# Side-chain chemistry of a minibinder against an Lcl C-terminal domain

The site on this bacterial Lcl C-terminal domain-containing protein posed a mixed chemical problem. Tyrosine and tryptophan rings lay among serines, asparagines and exposed backbone groups, so a binder had to cover aromatic surface while replacing the hydrogen bonds that polar atoms would otherwise make with water.

The target sequence: MRVENSLTKTYGKIKKIRGTNRFVARILRRDEVVIDRTTGLMWQQSSSTQAMAYPMAMTWVHYLNKCGFAGFTDWRLPTLEEALTLLQDSPSSAGLYIDPIFNAKQRLWMWTSERGNADLAWYVNFNYGYSQLNCIKSSHNYVFAVRSRA

The starting 94-residue minibinder: MPKTIELDIDLKEIERMKAKDLILHVDKKGNMYLVLQAPKDGSYQVIEIKNGELIVHNFETKKEVEEFLKEKKPIATYTAKYSGGKVRAELIEA

Predicted structure:
């Protein structure tokens, strides 16, 4: 039986500022965020502590906004394109395919908002450096929220 | 149940993880569930093979995998190895 799967998407719109001040960590209202100066996006510095199914990920983001994390109420799951801008070509010194400014605790694979269909959504695996479709009801992925800055 | 199964699977996950010792489960409808453990972090993936399509599930623990598989009611278990874009499986329990 032959089975094929989708490959890692390449994001062509956003340029990286290599090896300089692309990422800036800040504490806003006691909450830790990372500002990506290349994309203008703001990320949580840490993902959720638990991996979870997609419906619970949406609930988690809802509560993040309800509590006003870092003083904002417009947190969301990243798009696949946005998540891929964090994905490095090779692992950092910490062994993950993401800048170590993000607090990833040796395990980071995260949901995106991009759906394959009613049952599937894209995730990005920073432990091994790829993206893939996952079953929204049964796959357990972390939540790594993002927002667009005004 | 066949004594051996060969699958042509082109999955970057298997190659990138360098997962070698896989377990394949088969249910009575012929759906297949390939279980692999990520060597770096000890987490699990189950690759569900149904009607020629792949559905990937991530789990943090073996218990979660066992709960998932219990609901599928497999009737056969194989040891399996991945090499060259192929999974080769040999029956250990039916």
């Amino acid at each position: 039986m032959r089975v094929e799967n989708s490959l890692t998407k390449t994001y062509g719109k956003i340029k990286k500022i290599r090896g300089t001040n692309r990422f800036v960590a800040r504490i806003l209202r006691r909450d830790e965020v990372v500002i990506d100066r290349t994309t203008g996006l703001m990320w949580q510095q840490s993902s959720s502590t638990q991996a979870m199914a997609y419906p619970m990920a949406m609930t988690w983001v809802h509560y993040l906004n309800k509590c006003g994390f870092a003083g904002f109420t417009d947190w969301r799951l990243p798009t696949l394109e946005e998540a891929l801008t964090l994905l490095q070509d090779s692992p950092s010194s910490a062994g993950l395919y993401i800048d170590p400014i993000f607090n990833a605790k040796q395990r980071l694979w995260m949901w995106t908002s991009e759906r394959g269909n009613a049952d599937l959504a894209w995730y990005v695996n920073f432990n091994y450096g790829y993206s893939q479709l996952n079953c929204i009801k049964s796959s357990h992925n972390y939540v790594f929220a993002v927002r667009s800055r005004a | 149940m066949p004594k051996t199964i060969e699958l042509d699977i082109d999955l970057k996950e298997i190659e990138r993880m360098k997962a070698k010792d896989l377990i394949l489960h088969v249910d009575k409808k012929g759906n297949m569930y390939l279980v692999l453990q990520a060597p770096k972090d000890g987490s699990y993936q189950v690759i569900e093979i149904k009607n020629g399509e792949l559905i990937v599930h991530n789990f943090e623990t073996k218990k979660e995998v066992e709960e998932f598989l219990k609901e599928k009611k497999p009737i056969a278990t194989y040891t399996a190895k991945y090499s060259g874009g192929k999974v080769r499986a040999e029956l250990i329990e039916a």

All structures and binding effects described here were computed, not measured. Each mutant was built from the best design so far, called the incumbent, and compared with it. Substitutions always refer to the binder.

## 1. Asn58Leu

After Asn58Leu, the predicted affinity for the target was far lower, and the starting design remained the incumbent. Asn58, in the binder's fifth strand, had rested against target Tyr123 and hydrogen-bonded to Asn134, Ser139 and Asn141, while its backbone bonded to Ser139 and His140. The mutant could not be placed reliably on the target. Leucine is close to asparagine in size but lacks its amide, which suggested that polar bonding mattered here.

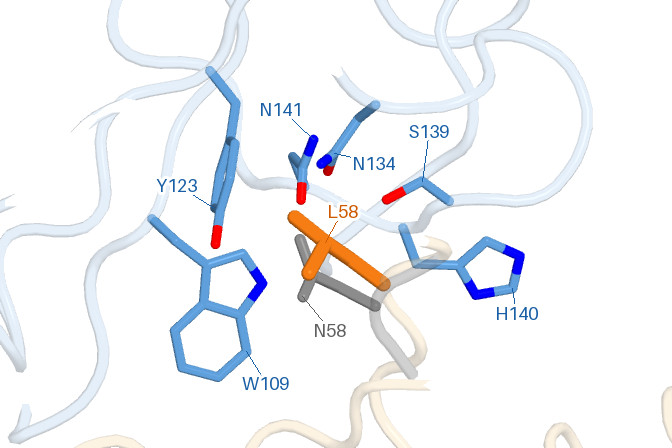
Asn58Leu is laid onto the earlier design's pose, with the old side chain gray, the new one orange, and target residues including Asn134, Ser139 and Asn141 blue. In every panel, a dashed line is a polar contact in that particular model; only those that persist from model to model count as bonds in the text.

## 2. Lys12Glu

In the presence of Lys12Glu, modelled binding appeared enhanced, and the mutant became the incumbent. Lys12, in the binder's first helix, had made no lasting contact, whereas glutamate lay against target Tyr130. That added packing may explain the gain. The charge was also reversed, but no salt bridge to the target appeared.

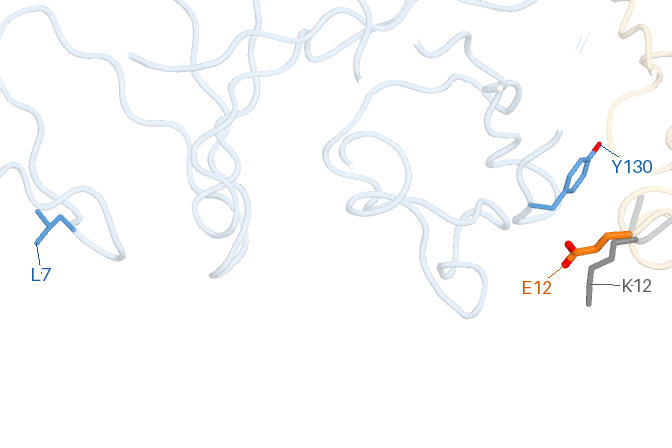
Lys12Glu is shown with target Leu7 and Tyr130.

## 3. Asn58Gly

The Asn58Gly mutant was compared with the incumbent, and its predicted binding was judged far worse. Binder Asn58 had bonded to target Ser139, His140 and Asn141, but glycine gave no dependable complex and was dropped. Removing the side chain probably both sacrificed the amide's bonds and loosened the backbone that met this target loop.

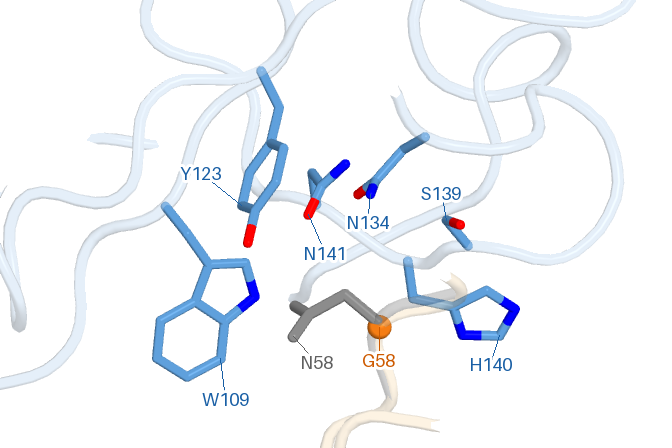
Asn58Gly is shown with target residues including Ser139, His140 and Asn141.

## 4. Asp41Glu and Phe59Ile

After Asp41Glu and Phe59Ile, the computed affinity was about the same, and neither was kept. In a binder loop, Asp41 had touched target Trp109 and hydrogen-bonded to Asn127. The longer glutamate lay against target Arg107, Trp109 and Tyr128, bonding to Tyr128 and, through its backbone, to Arg107. In the fifth strand, isoleucine only grazed target Ser138, where phenylalanine had packed.

Elsewhere, binder Pro39 and His57 gained packing against target Tyr128 and Ser138, respectively. Binder Lys40 lost its bond to target Gly95, and binder Glu64 its packing against target His140. These gains and losses may have offset one another.

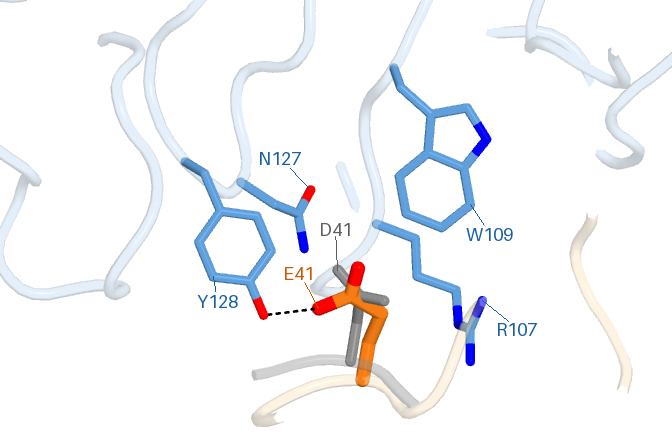
Asp41Glu is shown with target Arg107, Trp109, Asn127 and Tyr128, the old binder laid onto the new pose.

## 5. Asn58Thr

With Asn58Thr, predicted binding appeared greatly diminished, and the incumbent stood. The bonds from binder Asn58 to target Ser139, His140 and Asn141 gave way to an uncertain placement. Threonine can hydrogen-bond, so polarity alone seemed insufficient. Its shorter, branched side chain probably could not reproduce the reach and geometry of the amide.

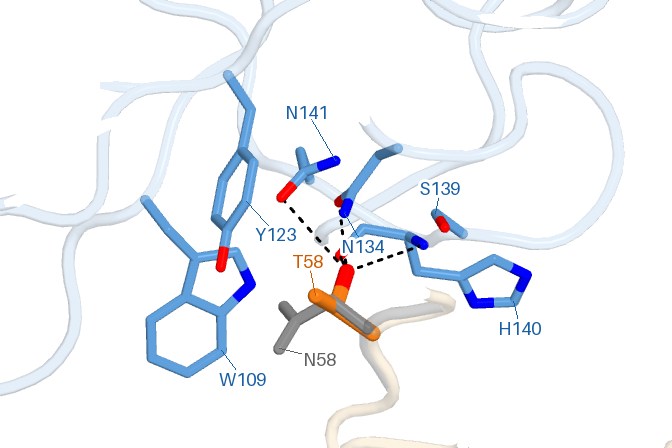
Asn58Thr is shown with target residues including Asn134, Ser139, His140 and Asn141.

## 6. Lys40Asn and Asp41Val

The mutant carrying Lys40Asn and Asp41Val was judged far worse in predicted binding and was set aside. Binder Lys40 had bonded to the backbones of target Gly95 and Asn127 and engaged Tyr128, while binder Asp41 had met target Trp109 and bonded to Asn127. No trustworthy bound arrangement remained. Shortening one side chain and making its neighbor nonpolar plausibly undid this loop's bonding, though neither substitution could be blamed alone.

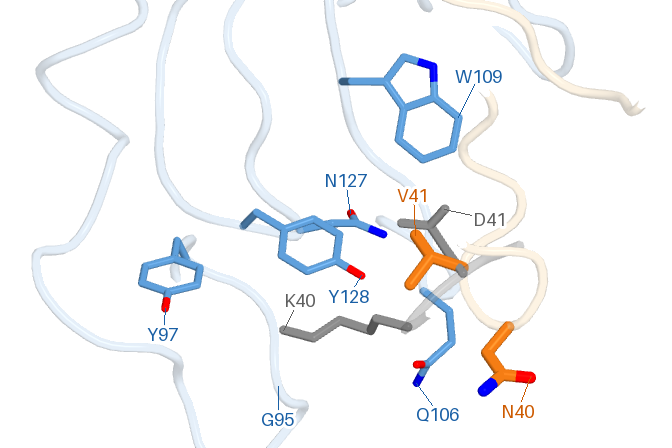
Lys40Asn and Asp41Val are laid onto the earlier design's pose near target Gly95, Trp109, Asn127 and Tyr128.

## 7. Asp10Asn and His57Thr

After Asp10Asn and His57Thr, the predicted affinity was higher, and both were carried forward. Binder loop position 10 had no persistent target contact before or after. In the fifth strand, His57 had rested on target Cys135 and bonded to Ser138, whereas threonine sat against Ser138 and Ser139. The backbone of binder Val56 also gained a bond to target Asn134. A smaller residue may have let the strand settle better, but the two substitutions were not tested separately.

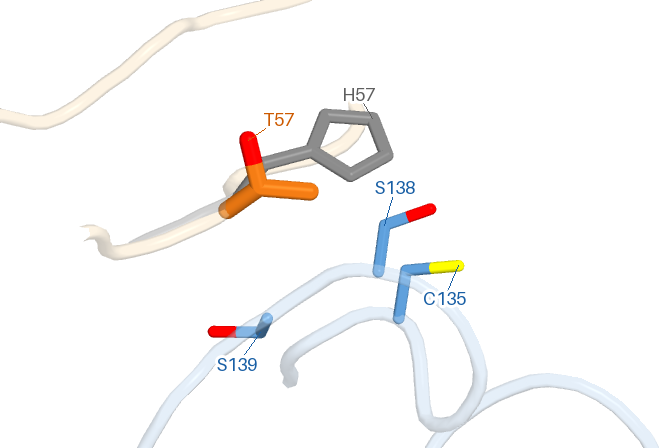
His57Thr is shown with target Cys135, Ser138 and Ser139.

## 8. Arg16Met

In the presence of Arg16Met, modelled binding appeared sharply diminished, so arginine stayed. From the binder's first helix, it had lain against target Tyr128 and Tyr130 and bonded to the Tyr128 backbone. The mutant had no well-defined position on the target. Methionine offers a long, flexible chain for packing, so the missing guanidinium group, with its charge and hydrogen-bond donors, was the likely cause.

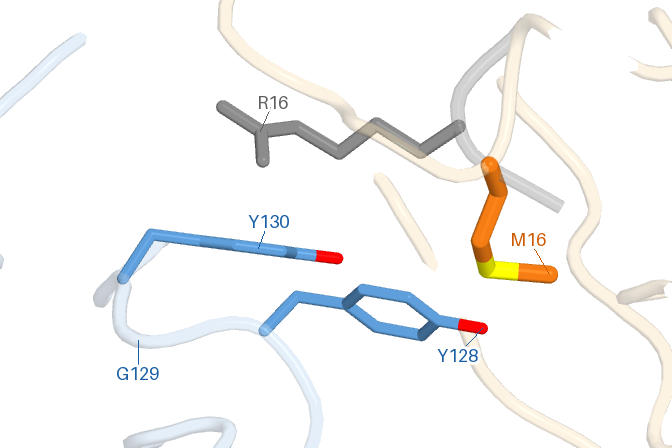
Arg16Met is shown with target Tyr128, Gly129 and Tyr130.

## 9. Thr57Asn

Set against the incumbent, the Thr57Asn mutant was judged far better in predicted binding and replaced it. Threonine had simply packed against target Ser138 and Ser139. Asparagine kept the Ser139 packing and added hydrogen bonds to Ser138 and the Ser139 backbone, although binder Met17 lost contact with target Tyr130. Histidine had also bonded to Ser138, so the advantage probably lay in a compact amide that could reach the target's backbone as well.

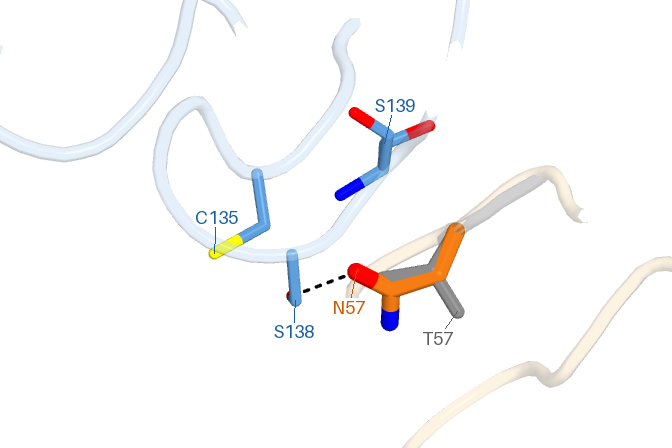
Thr57Asn is shown with target Cys135, Ser138 and Ser139.

## 10. Asn58Val

After Asn58Val, the computed affinity was far lower, and the substitution was rejected. In the incumbent, Asn58 lay against target Trp109 and Tyr123 and bonded to Asn134, Ser139, His140 and Asn141. Valine yielded no reliable complex. It generally suits strands, but that preference apparently could not compensate for the lost amide.

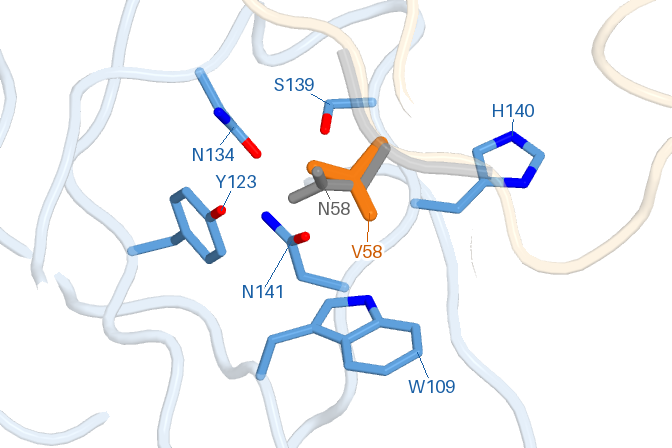
Asn58Val is laid onto the earlier design's pose near target Trp109, Tyr123, Asn134 and Asn141.

## 11. Arg16Leu and Asn58Trp

With Arg16Leu and Asn58Trp, predicted binding appeared greatly diminished, and the incumbent was retained. The model could not settle on a bound position. Leucine could not supply arginine's bonds to the backbones of target Tyr128 and Gly129, and tryptophan was probably a poor fit where asparagine had bonded to target Asn134 and Asn141. Both positions had been sensitive to single substitutions, so either change might have sufficed.

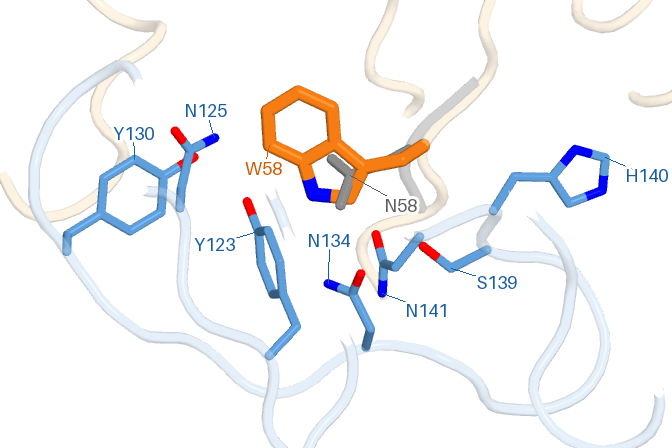
Asn58Trp is laid onto the earlier design's pose near target Tyr123, Asn125, Tyr130, Asn134 and Asn141.

## 12. Glu60Val

The Glu60Val mutant was judged about equivalent to the incumbent in predicted binding and was not adopted. Glu60, in a binder loop, had formed a salt bridge with target Arg107 and bonded to Tyr142 and the Ala51 backbone. Valine merely brushed these residues and Trp109, and binder Asp41 lost its packing against target Trp109.

New contacts elsewhere may have compensated: binder Asp8 formed a salt bridge with target Arg2, while binder Met17 and Met32 met target Tyr130 and Met1, respectively. Alternatively, the glutamate's bonds may have done little more than repay the cost of shedding water.

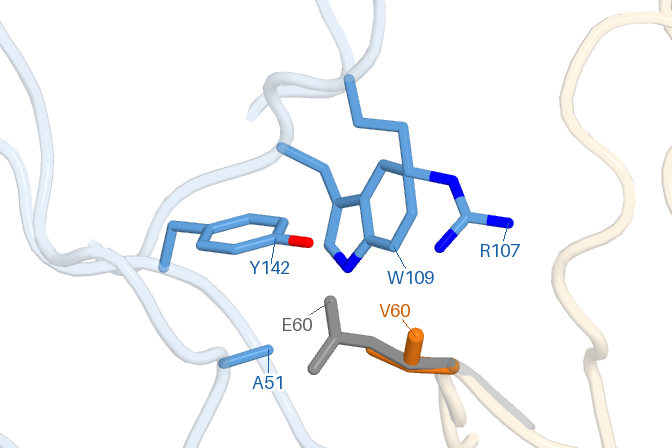
Glu60Val is shown with target Ala51, Arg107, Trp109 and Tyr142, the old binder laid onto the new pose.

## 13. Pro39Val

After Pro39Val, the predicted affinity was lower, so proline stayed. Both residues only skimmed target Tyr128, and direct contact did not explain the decline. Nearby binder Asp41 lost its packing against target Trp109, but that had also happened with Glu60Val without an overall penalty. Proline's rigid ring may have helped hold this binder loop in shape.

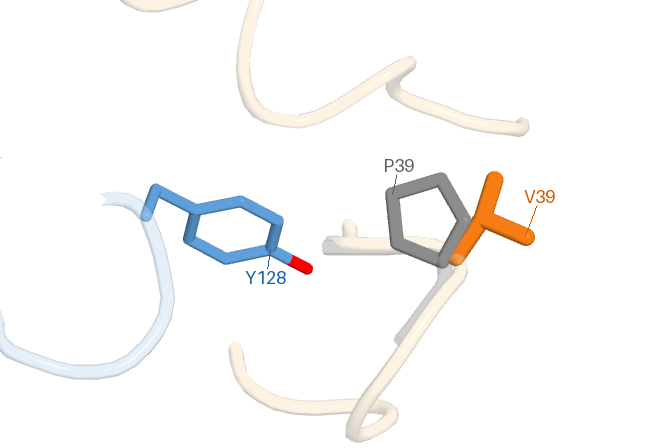
Pro39Val is shown with target Tyr128.

## 14. Pro39Ile and Phe59Glu

In the presence of Pro39Ile and Phe59Glu, modelled binding appeared much diminished, and neither was kept. Binder Pro39 had made only glancing contact with target Tyr128, while binder Phe59 had rested against target Ser138 and His140. No convincing complex formed in the model. A looser loop and a charge in place of an aromatic ring could both have contributed, in unknown shares.

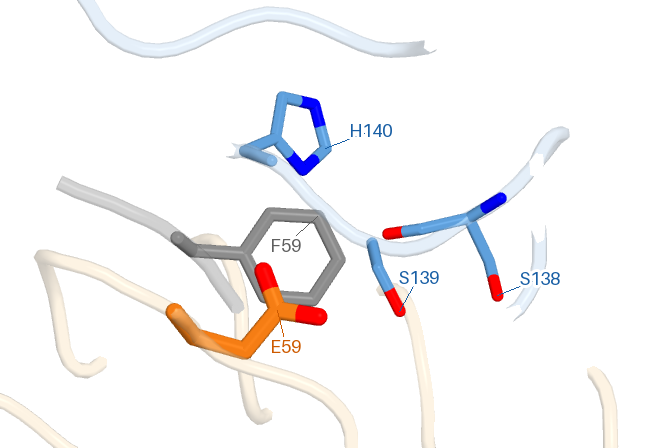
Phe59Glu is shown with target Ser138, Ser139 and His140.

## 15. Ile55Val

The Ile55Val mutant was judged about equivalent in predicted binding, leaving the incumbent in place. Ile55, in the binder's fifth strand, had lightly touched target Leu120 and Cys135, whereas valine packed against Cys135. This position seemed to accommodate either branched hydrophobic side chain.

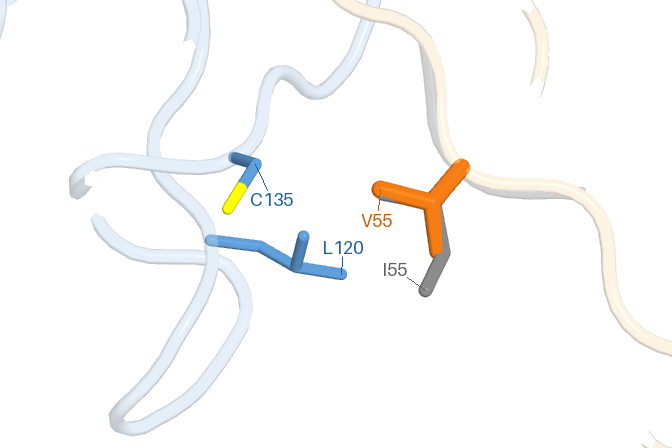
Ile55Val is shown with target Leu120 and Cys135.

## What the predictions favored

The best design was mutant 9, which differed from the start by Asp10Asn, Lys12Glu and His57Asn. It was predicted to bind far better than the start, with a confidently modelled interface.

Its sequence: MPKTIELDINLEEIERMKAKDLILHVDKKGNMYLVLQAPKDGSYQVIEIKNGELIVNNFETKKEVEEFLKEKKPIATYTAKYSGGKVRAELIEA

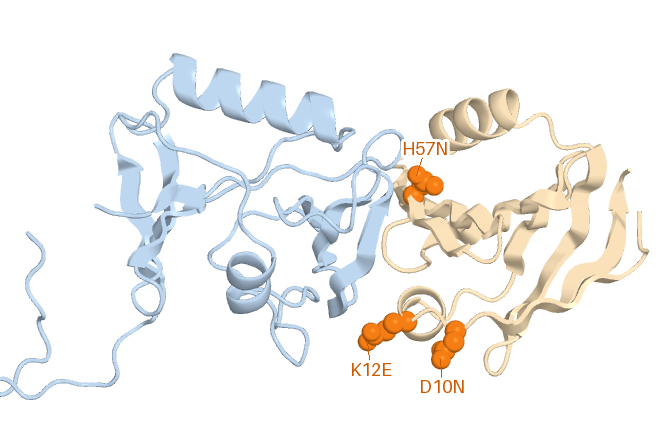
The whole final complex is shown with the target pale blue, the binder pale orange, and side chains that differ from the start as orange spheres.

The predictions favored asparagines at binder positions 57 and 58, hydrogen-bonding along the target loop from Ser138 to Asn141. Around target Tyr128 and Tyr130, they favored binder Arg16, which combined packing with backbone bonds, and glutamate over lysine at position 12. In the binder loop, they favored Pro39 and the pairing of Lys40 with an acidic residue at 41, although Lys40 and Asp41 were never changed singly. The contribution of binder Asn10 remained unresolved.

The models tolerated valine at binder position 55 or 60, and Glu41 together with Ile59. They argued against replacing Pro39, alone or alongside a glutamate at 59, against the Asn40 and Val41 pair, and against a nonpolar residue at 16. Most consistently, they disfavored replacing Asn58, where no smaller, hydroxyl-bearing or hydrophobic residue that was tried could stand in for the amide.